# A minibinder interface on a bacterial DnaD domain-containing protein

The starting design is a 93-residue minibinder that lays its first two helices against a bacterial DnaD domain-containing protein. All structures and binding outcomes described here are computed, with no experimental measurement behind them.

Target sequence: MKIFSGFPDGELKMSALPEMFYTGLLPLIDDLLELKVTVACFRLCWQKSGLVRWTTSAELRRDPALSDVQEEIAAGVMKAIRRGSLVGALDRSGLQYLFPNSELGQAAAEAIKRGEKIEAIPQIVGRPNIFVLYEQNIGALTPLIVEQLEEAAREFPPQWLEYAFAEAVKQNARSWAYVKKILDNKARGAKRETTGRDFTADKQRYAERQRRDEA

Starting design: DARFRRILEQLAGRAWRILALNGGSDPPSSRLSRLAIRELARVVRSELRYAEAARARTPEGRRERATLRTLVRRIDAGDLRGFAEHAERVLAS

This is the structural model for those sequences.
């Protein structure tokens, strides 16, 4: 049995996958080889930043995550294609391209089959847009709401905004008032943590060390 | 506004990349080109909804809304080149 030595406590490099990968696709996979290849493919695809996400068999063969199944990668890819997780296409040099199965992925695979090159179409990358979050989860924007959302965007970190809207959806309390309550609570919690850690306990530990050293 | 200029650069860049898709052939008849144009249209409409709702009263805000309305009109008419050229013209000014 190979044993994993654990994660360091510091900051870890993160990889993100679509939520539907976890909630829709993962429960359907019942084969270990397929699972390993599918996860590797999606990680490689989502490392790309273009409109169309893809990887190649060459990238898969170089992926350390698949080092123990190198000779079986093609079989795993075939299983993922058969499941509908990926769409594959060979270019004219024989290089296999792999796309997540979507309209864009299917169209890109068709282009490869026609001998066309797939170059990254730039994705428009922006910061989390509080207005989009509001429209998607609460309702129509009005000038008054826009003013409040602009203030919140200046006051709170983007991660808190995403968390607060997600929490409101989770609790089925889809109102700006509820989202704002969550944000204000996080702000109070952060202030309490800072105040509680600002120096009282550390000062006591320092003072106790000084008394011990002098004694 | 540095944010609006960055968005325009991204919109223009994507439009030119789509126009160059398939080796620069026109009209873009591939399914990929058509889907990429639809996605670009979705993005620019989203930016317009945001700008319209914000209703910034500054001359800059009014220019931003006017620019976005023009871009939406161009892409809805199937005029991707006009879309790209207009975005660049605004960036140059």
């Amino acid at each position: 049995m190979k044993i994993f030595s654990g994660f360091p406590d510091g900051e870890l490099k993160m990889s993100a996958l679509p939520e539907m990968f976890y909630t829709g696709l993962l429960p359907l996979i019942d084969d270990l080889l397929e699972l390993k290849v599918t996860v590797a493919c999606f990680r490689l695809c989502w490392q790309k930043s273009g409109l169309v996400r893809w990887t190649t068999s060459a990238e898969l063969r170089r992926d350390p995550a698949l080092s123990d199944v190198q000779e079986e990668i093609a079989a795993g890819v075939m299983k993922a294609i058969r499941r509908g997780s990926l769409v594959g296409a060979l270019d004219r040099s024989g290089l296999q391209y792999l796309f997540p199965n979507s309209e864009l992925g299917q169209a890109a695979a068709e282009a490869i089959k026609r001998g066309e090159k797939i170059e990254a179409i730039p994705q428009i990358v922006g910061r989390p847009n509080i207005f989009v979050l509001y429209e998607q989860n609460i309702g129509a924007l009005t000038p008054l709401i826009v003013e409040q959302l602009e203030e919140a965007a200046r006051e709170f970190p983007p991660q808190w905004l995403e968390y607060a809207f997600a929490e409101a959806v989770k609790q089925n309390a889809r109102s700006w008032a509820y989202v704002k309550k969550i944000l204000d609570n996080k702000a109070r919690g952060a202030k309490r943590e800072t105040t509680g850690r600002d120096f009282t306990a550390d000062k006591q530990r320092y003072a106790e060390r000084q008394r011990r050293d002098e004694a | 506004d540095a944010r609006f200029r960055r968005i325009l650069e991204q919109l223009a860049g994507r439009a030119w990349r789509i126009l160059a898709l398939n080796g620069g052939s026109d009209p873009p008849s591939s399914r990929l080109s058509r889907l990429a144009i639809r996605e670009l249209a979705r993005v620019v409409r989203s930016e317009l909804r945001y700008a319209e709702a914000a209703r910034a009263r500054t001359p800059e805000g009014r220019r931003e809304r006017a620019t976005l309305r023009t871009l939406v009109r161009r892409i809805d008419a199937g005029d991707l080149r006009g879309f790209a050229e207009h975005a660049e013209r605004v960036l140059a000014s």

Helix 1 of the binder follows a target loop. Its Gln10, Leu11, Arg14, Arg17 and Leu21 together cover target Ile121, Pro122 and Ile124, and the glutamine and arginines also hydrogen-bond to the loop's backbone.

On helix 2, binder Arg31, Leu32 and Leu35 meet a helical patch running from target Glu103 to Glu110, while binder Glu39 and Val43 rest on target Leu51 and Ile124, respectively. Farther along, binder Arg49 pairs with target Glu135, and binder Tyr50 lies against target Phe131. Each mutant is compared with the reference, meaning the best design up to that point.

## The Val125 backbone and the flanks of the site

From what the model says, Gln10Leu combined with Arg49Asn likely diminishes binding. On helix 1, Leu10 still touches target Ile124, but its side chain cannot make the glutamine's hydrogen bond to the backbone of target Val125. On helix 2, the short, neutral Asn49 gives up the salt bridge and only grazes target Glu135 and Leu141. Either loss could be responsible, and this mutant does not separate them. The starting design remains the reference.

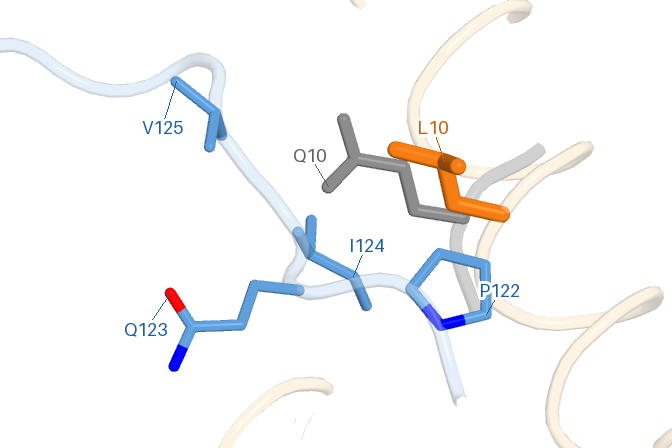
Gln10Leu beside target Pro122 to Val125, with the old side chain in gray, the new one in orange and target residues in blue. In every panel, a dashed line is a polar contact in that particular model; the text counts only contacts that most of the models share.

Introduce Arg31Leu and Tyr50Ser, near opposite ends of helix 2, and the result is a large decline in predicted binding. In the reference, binder Arg31 hydrogen-bonds to target Gln106, lies on Ala107 and forms a salt bridge with Glu110, while binder Tyr50 covers target Phe131. The mutant cannot be placed reliably on the target, so its contacts are unknown. Removing a charged anchor and an aromatic ring together plausibly leaves the helix poorly held, and neither mutation is kept.

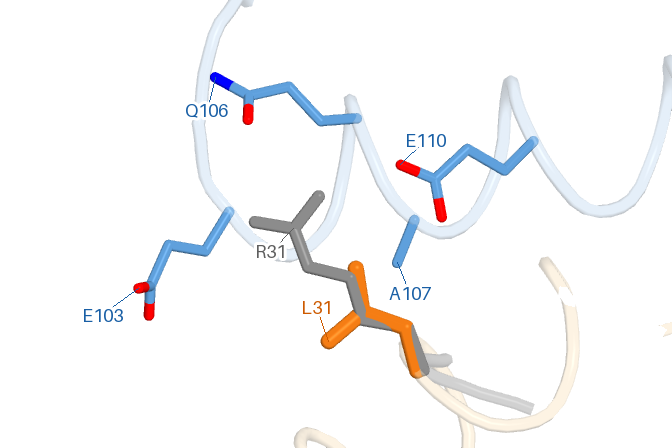
Arg31Leu, with the mutant laid onto the reference pose, near target Glu103, Gln106, Ala107 and Glu110.

The complex formed with the binder bearing Arg3Phe is predicted to be tighter than with the reference. Arg3, near the beginning of helix 1, has no lasting contact with the target, whereas Phe3 settles against target Gly126 and Arg127. A flat ring can cover the exposed backbone of a glycine and the stem of an arginine, and it may also relieve repulsion between like charges. This mutant becomes the reference.

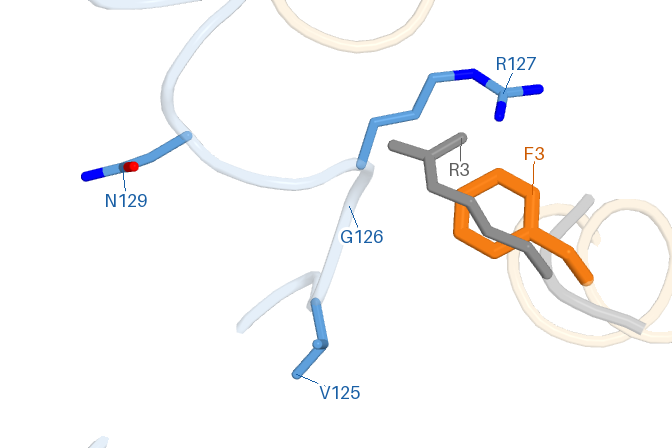
Arg3Phe with target Val125, Gly126, Arg127 and Asn129.

According to the model, Gln10Val likely weakens binding. Valine retains contact with target Ile124 but loses both the packing and the backbone hydrogen bond at target Val125. The binder also shifts, and its Phe3 leaves target Gly126 and picks up target Pro158. Because position 10 changes alone here, the result suggests that glutamine's amide helps hold helix 1 in register with the loop. Gln10 stays.

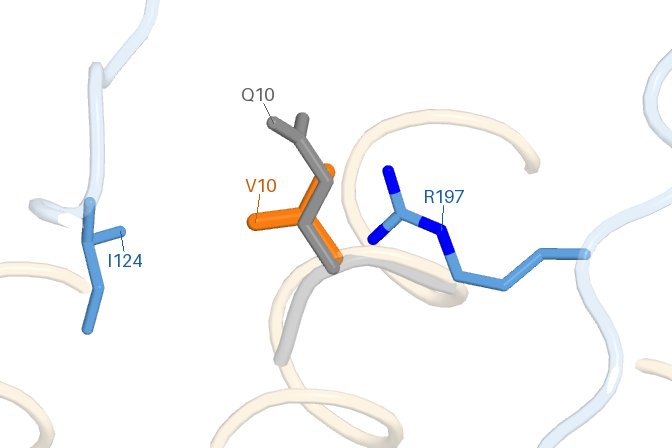
Gln10Val near target Ile124 and Arg197, with the reference binder laid onto the new pose.

## The helical patch and the loop isoleucines

Introduce Leu35Thr on helix 2 and there is essentially no shift in predicted binding. Leucine touches target Glu103 and Leu104, while the smaller threonine reaches only Leu104. Helix 1 meanwhile gains packing against target Ala120 and Pro122, which may offset the loss. The full bulk of leucine appears dispensable, but the mutation offers no advantage and is not carried forward.

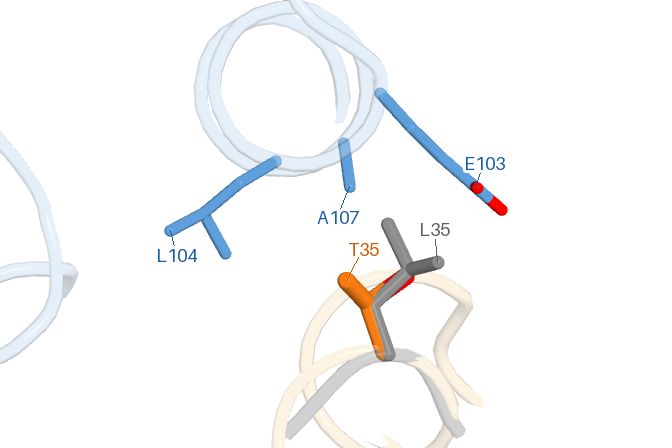
Leu35Thr with target Glu103, Leu104 and Ala107, the reference binder superimposed on the new pose.

With Arg14Met in the binder, the modelled complex is tighter than with the reference. Arg14 on helix 1 lies against target Leu51, Ile121 and Ile124 and hydrogen-bonds to the backbone of Pro122. Methionine keeps only the isoleucine contacts, and nearby, binder Leu11 regains a contact with target Ile124 that had lapsed in the reference. A reasonable inference is that an uncharged side chain suits this hydrophobic surface enough to outweigh the lost hydrogen bond, since partly burying a charge is costly. Met14 joins Phe3 in the reference.

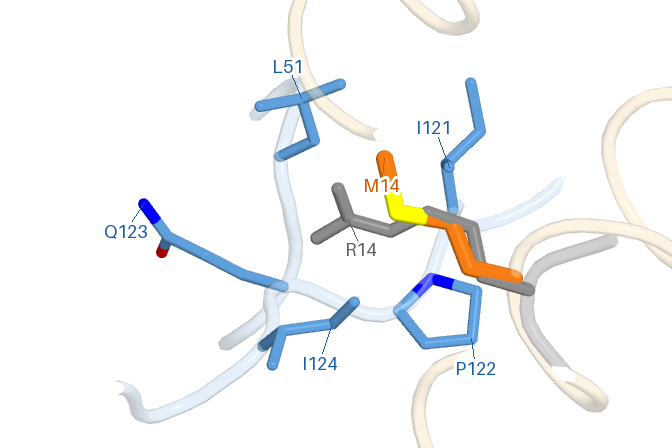
Arg14Met among target Leu51, Ile121, Pro122, Gln123 and Ile124.

The model indicates that Gln10Leu together with Leu11Trp likely diminishes binding by a wide margin. Both helix 1 positions previously touch target Ile124, and neither does afterwards. In a shifted pose, Leu10 rests on target Val125 and Trp11 takes over hydrogen bonding to its backbone, while binder Arg17 loses target Ile121. The bulky indole and the missing glutamine may together push the helix out of register, although their shares cannot be assigned. Both mutations are discarded.

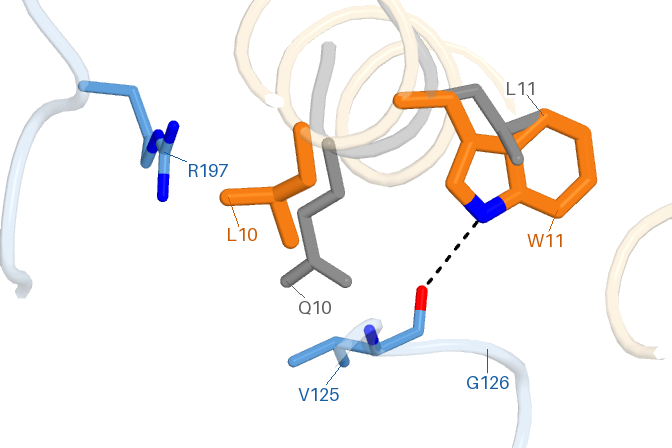
Gln10Leu and Leu11Trp near target Val125, Gly126 and Arg197, with the reference binder laid onto the new pose.

Introduce Ile7Phe on helix 1 with Val43His on helix 2, and predicted binding improves. Ile7 only brushes target Ile124 and Val125, whereas the longer Phe7 makes steady contact with Ile124. His43 touches that same isoleucine, as the valine did. Elsewhere, binder Phe3, Gln10 and Tyr50 gain packing with target Gly126, Val125 and Val146, respectively. Fuller enclosure of target Ile124 is a plausible explanation, but the credit belongs to the pair, and both mutations enter the reference.

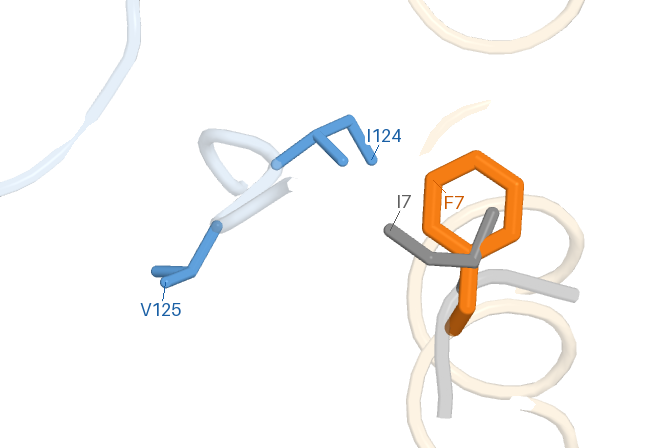
Ile7Phe beside target Ile124 and Val125.

## Target Leu51 and the surroundings of Ile124

The complex bearing Glu39Val is computed to be about as tight as the reference. Either side chain at this helix 2 position rests against target Leu51, which suggests that the contact depends on hydrocarbon packing and has little use for the carboxylate. The reference keeps Glu39.

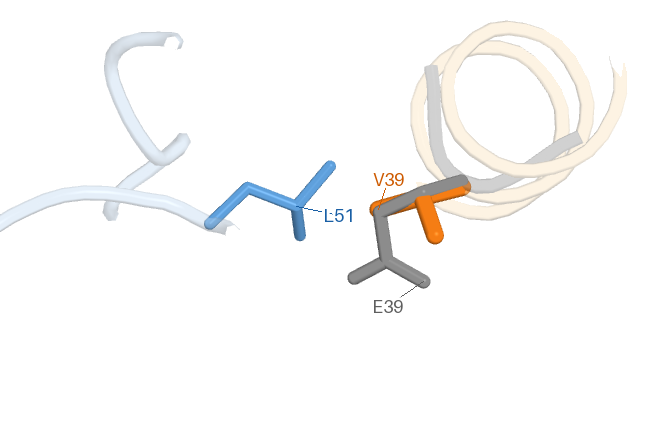
Glu39Val next to target Leu51.

From what the model says, Leu11Phe likely has no appreciable effect on binding. Leu11 on helix 1 now scarcely reaches target Ile124, and phenylalanine closes that gap. Binder Phe7 gains target Gly126 and Arg127, but binder Phe3 loses Gly126, and the salt bridges from binder Arg17 and Arg49 to target Glu119 and Glu135 disappear. These gains and losses may cancel, and the mutation is not retained.

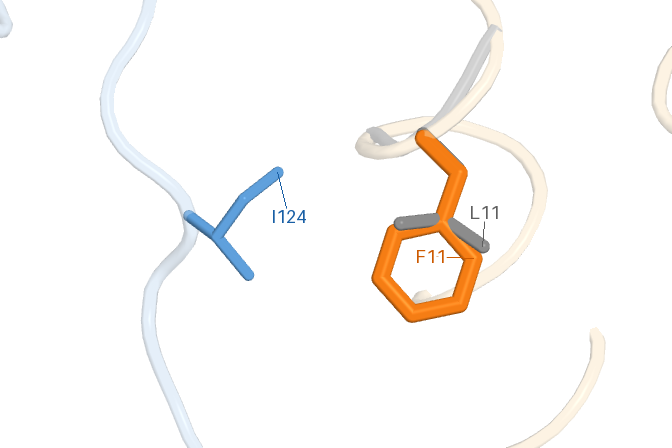
Leu11Phe at target Ile124, with the reference binder superimposed on the new pose.

Introduce Met14Tyr and predicted binding stays about where it was. Tyrosine preserves this helix 1 position's contacts with target Ile121 and Ile124 and extends to target Leu51. Arginine also reached Leu51 yet fared worse than methionine, so an uncharged cover for the isoleucines seems to matter more than the extra reach. Met14 remains.

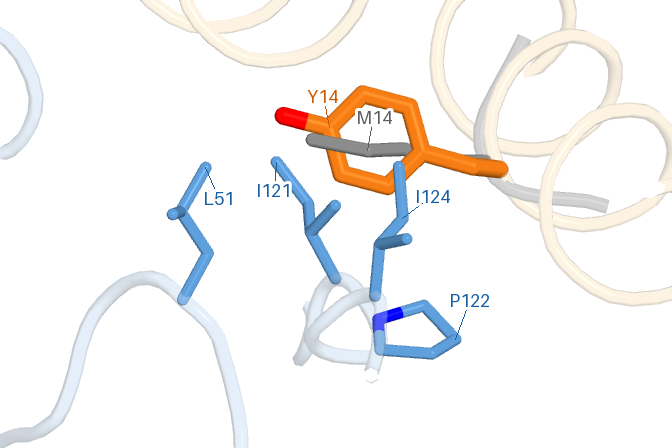
Met14Tyr among target Leu51, Ile121, Pro122 and Ile124.

The binder carrying Arg17Trp and His43Lys is expected to form a looser complex than the reference. On helix 1, Trp17 still lies on target Ile121 and Pro122, but it forfeits arginine's salt bridge to target Glu119 and hydrogen bond to the Ala120 backbone. Binder Leu21 also loses its contacts with this loop. On helix 2, Lys43 continues to touch target Ile124, although it brings a charge near that hydrophobic side chain. Either change could contribute, and neither is adopted.

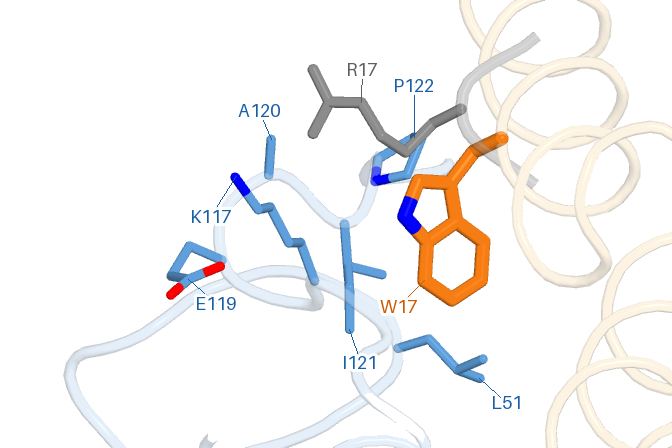
Arg17Trp with target Leu51, Lys117 and Glu119 to Pro122.

In the model, Leu11Tyr likely leaves binding unchanged. Like phenylalanine, tyrosine turns a marginal contact with target Ile124 into a steady one, but here binder Phe7 loses its hold on that residue. Binder Asp1 gains a salt bridge to target Arg127, while binder Arg49 loses its bridge to target Glu135. A ring at position 11 seems to redistribute contacts without net benefit, and Leu11 is kept.

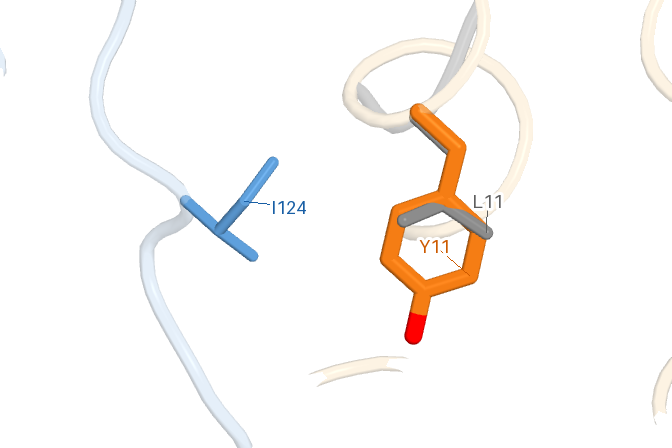
Leu11Tyr at target Ile124, with the reference binder laid onto the new pose.

## The surface around target Ile121 and Glu103

Introduce Leu21Met on helix 1 and the computed binding shows no real shift. Leucine touches target Glu119 and Ile121, and methionine keeps only Ile121. Binder Arg17 and Leu32 add packing against target Glu119 and Ile121, respectively, perhaps making up the difference. Either hydrophobic side chain appears adequate, and the reference is unchanged.

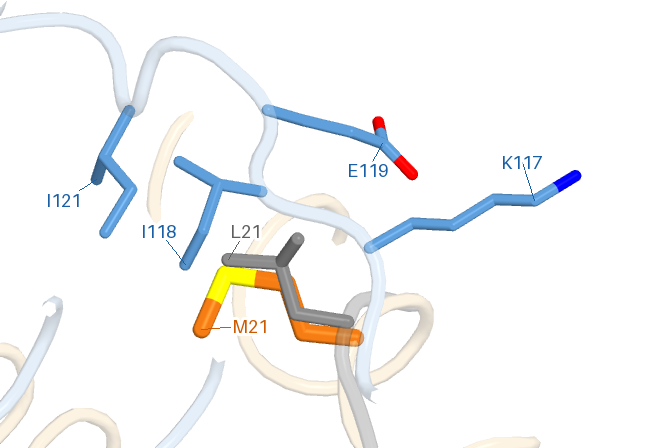
Leu21Met near target Lys117, Ile118, Glu119 and Ile121.

The complex formed with the Leu35Arg binder is predicted to be looser than with the reference. Arginine at this helix 2 position keeps contact with target Glu103 and adds a salt bridge to it, but abandons target Leu104. Threonine earlier kept Leu104 and lost Glu103 at no evident cost. Together, these mutants suggest that covering target Leu104 matters more than pairing with the neighbouring charge. Leu35 is retained.

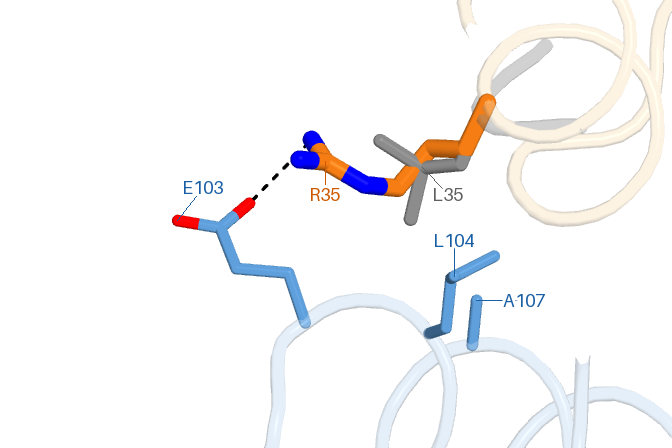
Leu35Arg with target Glu103, Leu104 and Ala107.

## The interface as a whole

The best design carries Arg3Phe, Ile7Phe, Arg14Met and Val43His. It is predicted to bind far better than the starting design, and its interface is modelled with confidence.

Final design: DAFFRRFLEQLAGMAWRILALNGGSDPPSSRLSRLAIRELARHVRSELRYAEAARARTPEGRRERATLRTLVRRIDAGDLRGFAEHAERVLAS

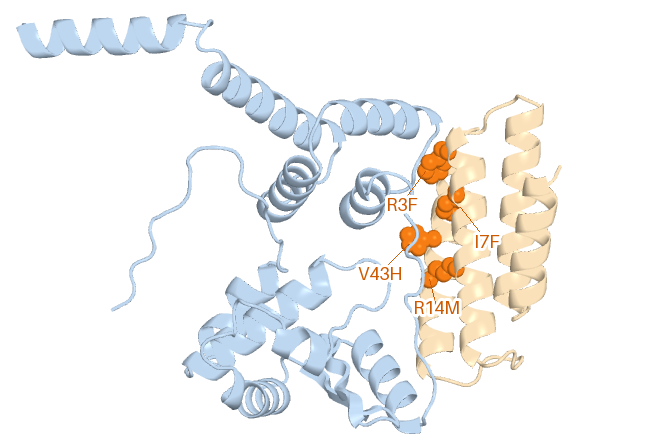
The final complex, with the target in pale blue, the binder in pale orange and side chains that differ from the start as orange spheres.

The predictions favor a binder that covers the target loop from Ile121 to Arg127 with sizeable, uncharged side chains. These are phenylalanine at binder position 3 against target Gly126 and Arg127, methionine or tyrosine at position 14 across the isoleucines, and Phe7 with His43, supported only as a pair, around target Ile124.

They also favor keeping the polar groups that fasten this packing in place, most clearly binder Gln10 at the backbone of target Val125. Binder Arg17 at target Glu119, binder Arg31 at target Glu110, and binder Tyr50, which now lies against target Phe131 and hydrogen-bonds to Glu150, all appear worth preserving, although each was changed only in a double mutant. Binder position 35 is best served by a side chain that reaches target Leu104.

The model tolerates phenylalanine or tyrosine at binder position 11, methionine at 21, threonine at 35 and valine at 39, without rewarding any of them. It disfavors an aliphatic replacement for Gln10, especially alongside tryptophan at 11, as well as arginine at 35, Arg17Trp with His43Lys, and the joint loss of Arg31 and Tyr50.